# Mutational analysis of a minibinder against the ribonuclease P protein component

The target was the ribonuclease P protein component from Synechococcales.

Target sequence: MVLPQRHRLRGRGVFDYIYQRGQRFQQGLLQLRVADAATNLLREPPETLEGELRFGVVISSKVSKRAVKRNRLRRLLHEAFLRQTFRSDLPPTWLLLNLRPGAVELSDDNLLEEWSTLIQRAGLTDS

Starting binder sequence: QEEEEGEEGEGDPPAMERRGRAALNLLRRMRAAGFSSAEIRTAIRKLASYLIRLGFMSALAPMMDFEWEIDQ

Here is the predicted structure of the unmutated complex.
Amino acid sequence: MVLPQRHRLRGRGVFDYIYQRGQRFQQGLLQLRVADAATNLLREPPETLEGELRFGVVISSKVSKRAVKRNRLRRLLHEAFLRQTFRSDLPPTWLLLNLRPGAVELSDDNLLEEWSTLIQRAGLTDS
Amino acid sequence: QEEEEGEEGEGDPPAMERRGRAALNLLRRMRAAGFSSAEIRTAIRKLASYLIRLGFMSALAPMMDFEWEIDQ
Repeated sequence: MVLPQRHRLRGRGVFDYIYQRGQRFQQGLLQLRVADAATNLLREPPETLEGELRFGVVISSKVSKRAVKRNRLRRLLHEAFLRQTFRSDLPPTWLLLNLRPGAVELSDDNLLEEWSTLIQRAGLTDS
Repeated sequence: QEEEEGEEGEGDPPAMERRGRAALNLLRRMRAAGFSSAEIRTAIRKLASYLIRLGFMSALAPMMDFEWEIDQ
């Protein structure tokens, strides 16, 4: 499954903004940066408010030197993002997830549990 | 014609990869030389912004990892 374009983080300015201004959350081997979208940094404005969440996953070679393994983890987390019901009252929001060394050795269930706990800690769900 | 950078810096030019490694080596040398965590975080922020603006996205995750290590 491929992350739809409306949900992709893209652009040097966007990543720099999230890195400099994003609020940081951590759970296990996952780190999440959350920022209110600076939509003036986008080439095209968003078409709908529901599609305002954007998500990116960054994985260093220290997690795995194998691109196939890093891409599998990225796909797994993209699918988790797409399945997740987020709060309906969120403003446009940008999420940048970083996987730390050791993440390739986690079972899928344990990794997804860390993801689920992390987005709850970040206040992104109604739990 | 500039392409928008995505979440992964696959295929970064060799010169940019060398710059990323040099940046990480500089940060490790600062740590070994006894610079404070605050000084190192400032250097991380400046170097990360520099590399991101050049389009070297493959440095993003290692820089975030190093920052986390300093925060511990």

All structures and outcomes described here were predicted computationally, and none was tested by experiment.

## Helix 4 and the acidic N-terminal segment

The first mutant carried A61S in binder helix 4, where the alanine had rested against target V58, I59 and S60. The prediction classed this mutation as affinity-enhancing. The serine stayed against target V58 and S60 and formed hydrogen bonds to N98 and the S60 backbone. A hydroxyl probably suited the site because it reached polar partners while adding little bulk. This mutant became the working design.

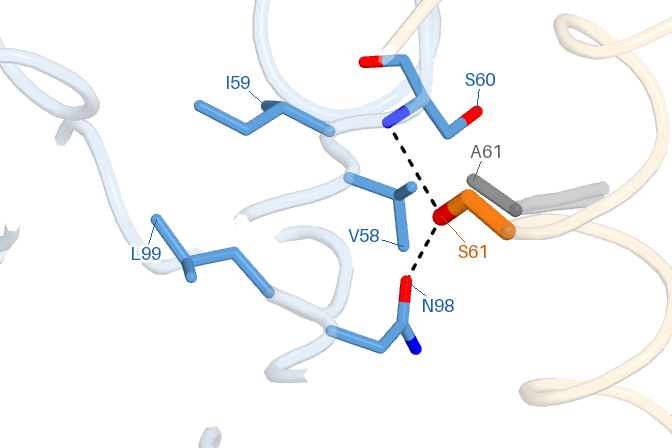
Binder A61S beside target V58, I59, S60 and N98, with the old side chain in gray, the new one in orange and target residues in blue. The close-ups each come from a single predicted structure, whose polar contacts are dashed; the text goes by what most predictions agree on, which may be fewer bonds.

One turn along the helix, M64L replaced a methionine that lay against target Y19, R33 and N98. Introducing it greatly decreased the predicted affinity. Leucine kept the contacts with Y19 and N98 but lost R33, and the hydrogen bond from binder W68 to target Q26 disappeared. The shorter, branched side chain may have fitted poorly in a space that flexible methionine could follow. M64 was retained.

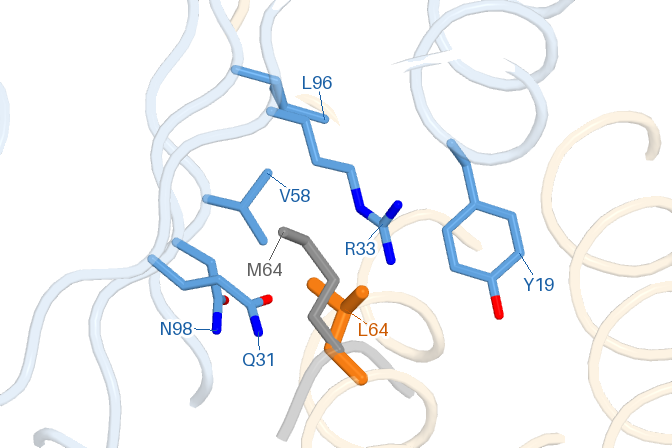
Binder M64L among target Y19, Q31, R33 and N98.

E5D+E8F altered two glutamates in binder helix 1. E5 had made a salt bridge with target R12 and a backbone hydrogen bond with G11, while E8 had paired with target R70 and R74. The variant showed reduced binding in the model and was set aside. D5 paired with target R10 instead, F8 lay against target F15 and V58, and binder E7 lost its hold on target G56 and V57. The new hydrophobic contacts may not have repaid the lost salt bridges, although neither mutation was examined alone.

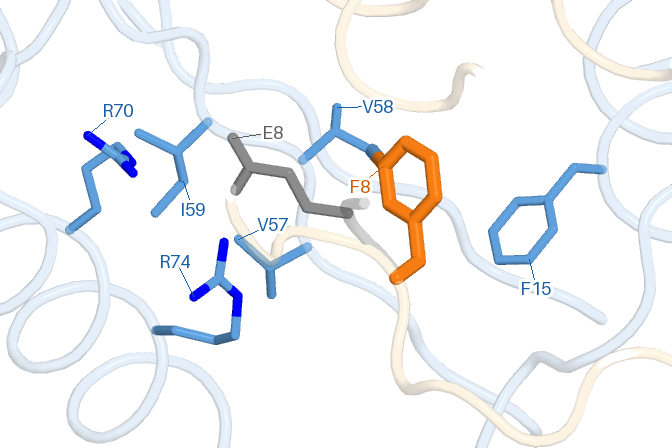
Binder E8F with target F15, V58, R70 and R74.

In helix 4, M63Y replaced a methionine that touched target Y19. According to the prediction, this variant bound far worse than the working design, and it was discarded. It could not be placed reliably on the target, so its contacts were unknown. A rigid ring may have been hard to accommodate beside Y19.

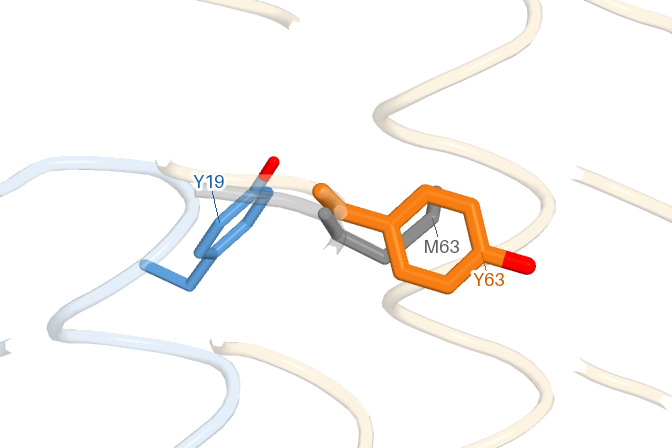
Binder M63Y next to target Y19.

M57F, also in helix 4, changed a methionine that leaned on target F15. The mutation was predicted to be affinity-enhancing. Phenylalanine contacted both F15 and R12 of the target, and binder S49 gained a hydrogen bond to target Q20, although a few contacts elsewhere were lost. The flat ring plausibly offered a broader surface to the target's aromatic and arginine side chains. M57F joined A61S in the working design.

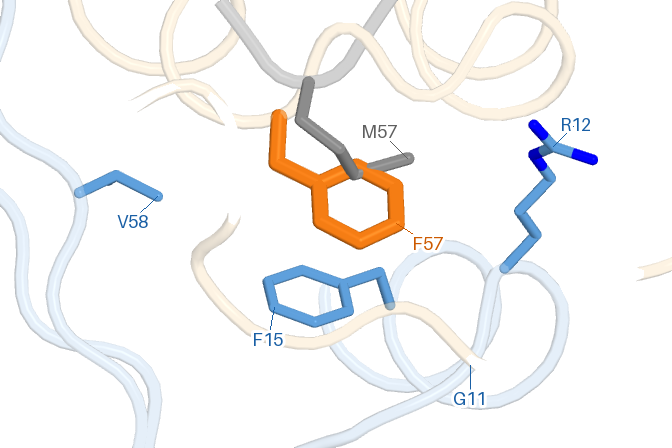
Binder M57F with target G11, R12, F15 and V58.

## The N-terminal segment and the surface around target S60

D12Y lay in the loop after binder helix 1, where the aspartate had no lasting contact with the target. Introducing it left the predicted affinity essentially unchanged. The tyrosine touched target S60, S61 and R70 and hydrogen-bonded to the backbone of target I59 and S61, while binder I52 lost a backbone hydrogen bond to target R12. The cost of ordering a flexible loop may have offset the added contacts. The mutation was not kept.

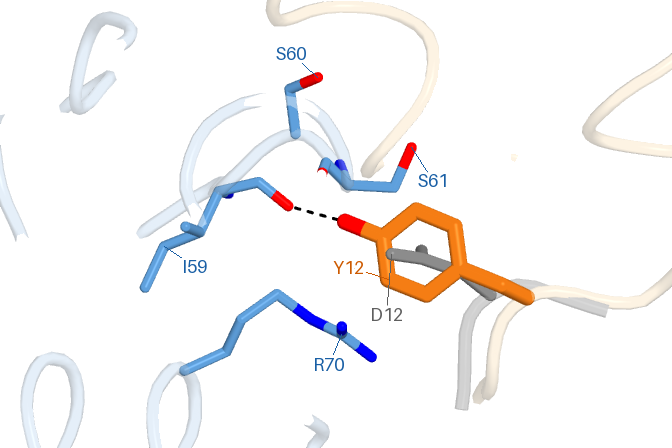
Binder D12Y with target I59, S60, S61 and R70.

E5K reversed the charge of a helix 1 residue that by now only grazed target R10 and G11. The variant showed about the same modelled binding and was not adopted. The lysine lay against target R12 despite their like charges, and binder E7 exchanged its contacts with target G56 and V57 for a salt bridge to R8. The segment seemed able to absorb the change by rearranging.

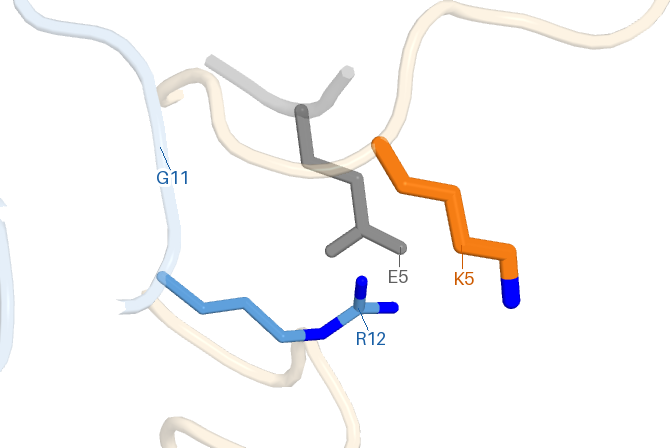
Binder E5K near target G11 and R12.

S61Y replaced the helix 4 serine that touched target S60 and hydrogen-bonded to N98. According to the prediction, the variant bound far worse than the working design. No dependable binding arrangement emerged. Since both alanine and serine had fitted here, tyrosine was probably too large for a position so close to the target backbone. The serine stayed.

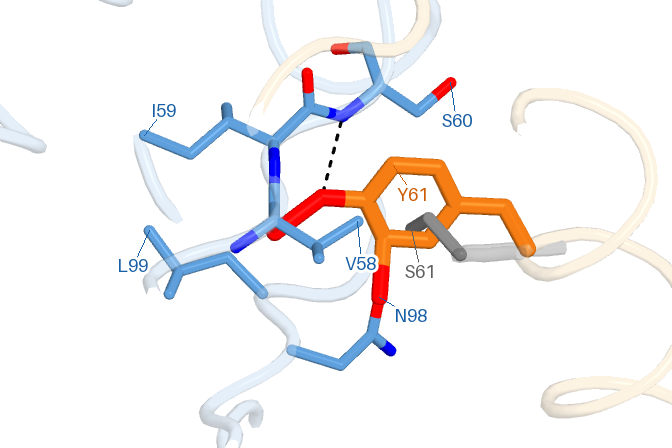
Binder S61Y with target V58, I59, S60 and N98.

E10W changed a binder loop glutamate that had no persistent partner in the working design. The prediction marked it as affinity-reducing, and it was dropped. Tryptophan found no stable partner either, and hydrogen bonds from binder S49 to target Q20 and from binder I52 to target R12 were lost. The contacts at position 10 itself did not explain the result.

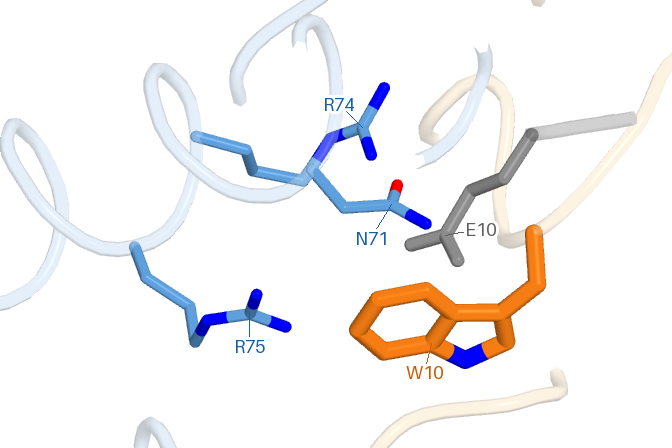
Binder E10W with target N71, R74 and R75.

## The target's R12–F15 patch and R74

E7H+G55W combined mutations in binder helix 1 and the loop before helix 4. E7 had formed a salt bridge with target R74 and hydrogen bonds to H78 and the V57 backbone, whereas G55 had only brushed target R12. Introducing the pair sharply decreased the predicted affinity, and the position of the binder became uncertain. Loss of the acidic group, loss of glycine's flexibility or crowding by tryptophan could each have contributed. Neither mutation was carried forward.

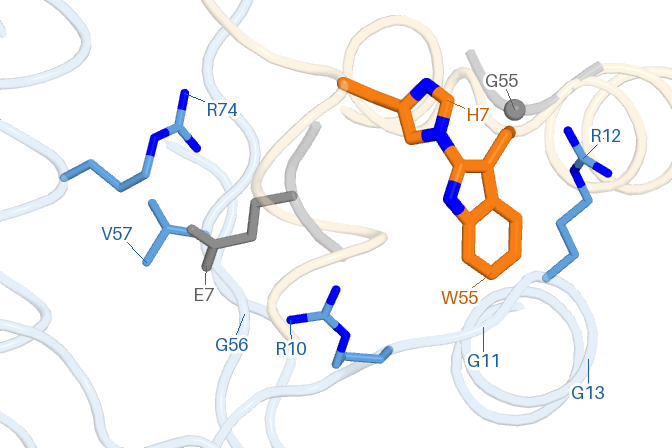
Binder E7H+G55W, laid onto the earlier design's pose, with target R12, G56, V57 and R74.

F57D put an aspartate in place of the helix 4 ring that contacted target R12 and F15. The variant showed greatly reduced binding in the prediction, with no trustworthy model of the complex. Although an acid might in principle pair with R12, the result suggested that this site needed a nonpolar surface against F15, which both methionine and phenylalanine had supplied. F57 was retained.

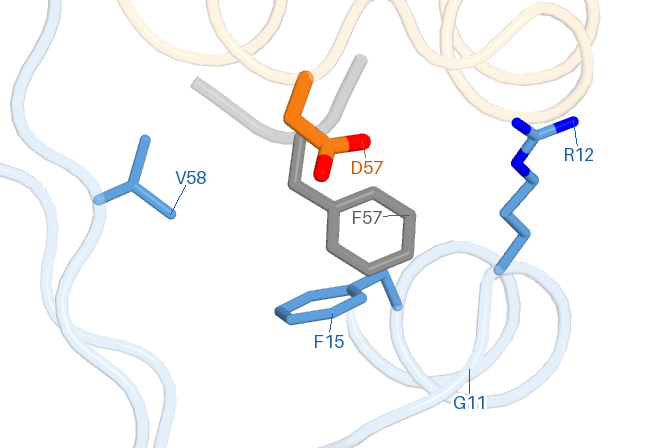
Binder F57D with target G11, R12, F15 and V58.

G20T+S58E changed a helix 2 glycine with no regular target contact and a helix 4 serine that lightly touched target V58, I59 and S60. According to the prediction, the variant bound better than the working design. Binder E58 lay against target V58, hydrogen-bonded to the I59 backbone and formed a salt bridge with R74, while T20 made no lasting contact. The glutamate offered the more visible explanation, but replacing glycine might also have steadied helix 2, and the two effects were not separated. Binder E7 again lost target G56 and V57, suggesting that those contacts were dispensable. Both mutations entered the working design.

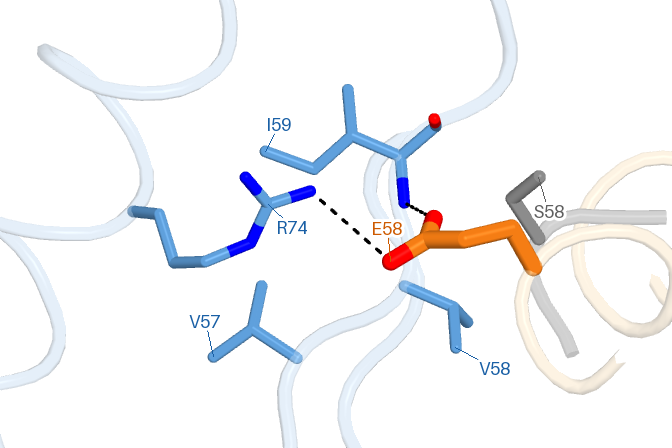
Binder S58E with target V57, V58, I59 and R74.

## Helices 1, 3 and 4 around the target's R12–Q20 helix

In binder helix 3, I44S replaced an isoleucine that rested on target Y19. The mutation was computed to be affinity-enhancing. Serine scarcely reached Y19, but the binder shifted, and its M63 gained a backbone hydrogen bond with that tyrosine. Removing bulk may have let the helices settle more favorably, even though binder R45 came close to the like charges of target R24 and R33. I44S was carried forward.

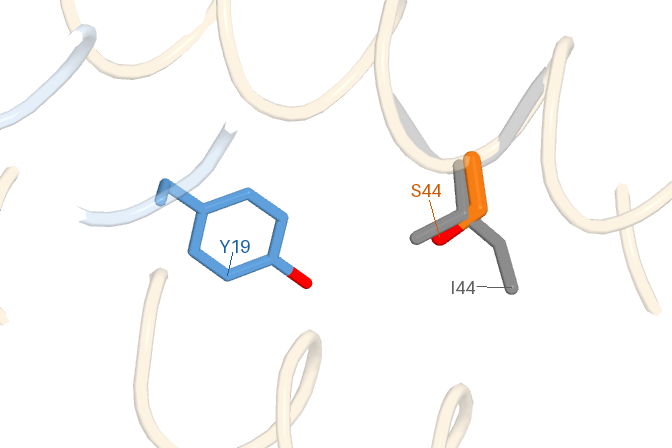
Binder I44S next to target Y19.

E5S removed the charge from a helix 1 glutamate that no longer held any consistent target contact. Introducing it left the predicted affinity about the same, and it was not kept. Serine likewise found no partner, and binder W68 lost contact with target F25. Together with E5K, this suggested that position 5 contributed little.

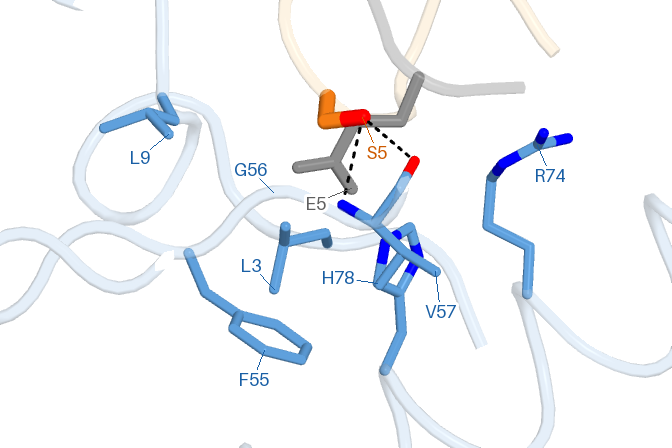
Binder E5S with target L9, G56, V57, R74 and H78.

S49R replaced a helix 3 serine that hydrogen-bonded to target D16 and Q20. The variant showed essentially unchanged binding in the model. Arginine touched both residues and formed a salt bridge with D16 as the binder shifted. One set of polar interactions had apparently been traded for another of similar value, and the serine was retained.

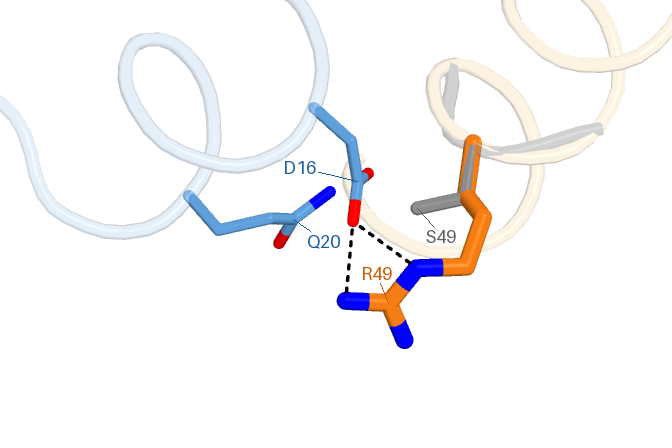
Binder S49R with target D16 and Q20.

F57W enlarged the helix 4 ring that lay against target R12 and F15. According to the prediction, the variant bound far worse than the working design, and it was rejected. Tryptophan kept F15 but lost R12, and the binder moved, giving up hydrogen bonds from its R45 to target Q20 and from its M63 to target Y19. The larger ring probably exceeded the space that methionine and phenylalanine had occupied.

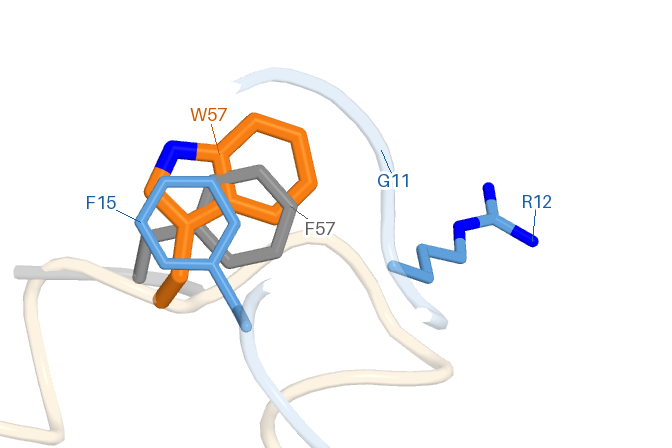
Binder F57W with target G11, R12 and F15.

## The interface as a whole

The best design carried G20T+I44S+M57F+S58E+A61S. It was predicted to bind far better than the starting design, and its interface was modelled with confidence.

Final binder sequence: QEEEEGEEGEGDPPAMERRTRAALNLLRRMRAAGFSSAEIRTASRKLASYLIRLGFFEALSPMMDFEWEIDQ

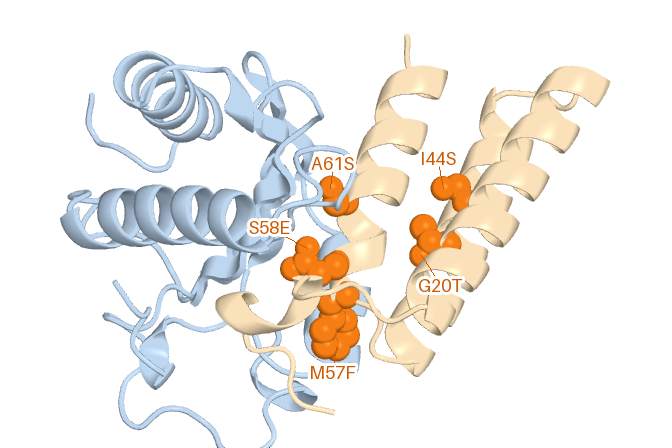
The final complex, with the target in pale blue, the binder in pale orange and side chains that differ from the start as orange spheres.

The predictions favored an interface carried by binder helix 4 and supported by helix 3. Binder I52, F57, L60, M63 and M64 provided nonpolar cover for target F15 and Y19. Among the residues tried, phenylalanine suited position 57 best, serine suited 61, and flexible methionine was preferred at 63 and 64. A small serine was favored over isoleucine at 44, while 49 accepted either serine or arginine.

Around this core, the favored design met the target's arginines with acids, pairing binder E58 with R74, D65 with R100, E67 with R24 and R33, and D71 with R24, although none of these pairs was tested in isolation. Mutations in the acidic N-terminal segment brought no predicted gain. The predictions argued most strongly against aspartate or tryptophan at 57, tyrosine at 61 or 63, leucine at 64, and the combination E7H+G55W.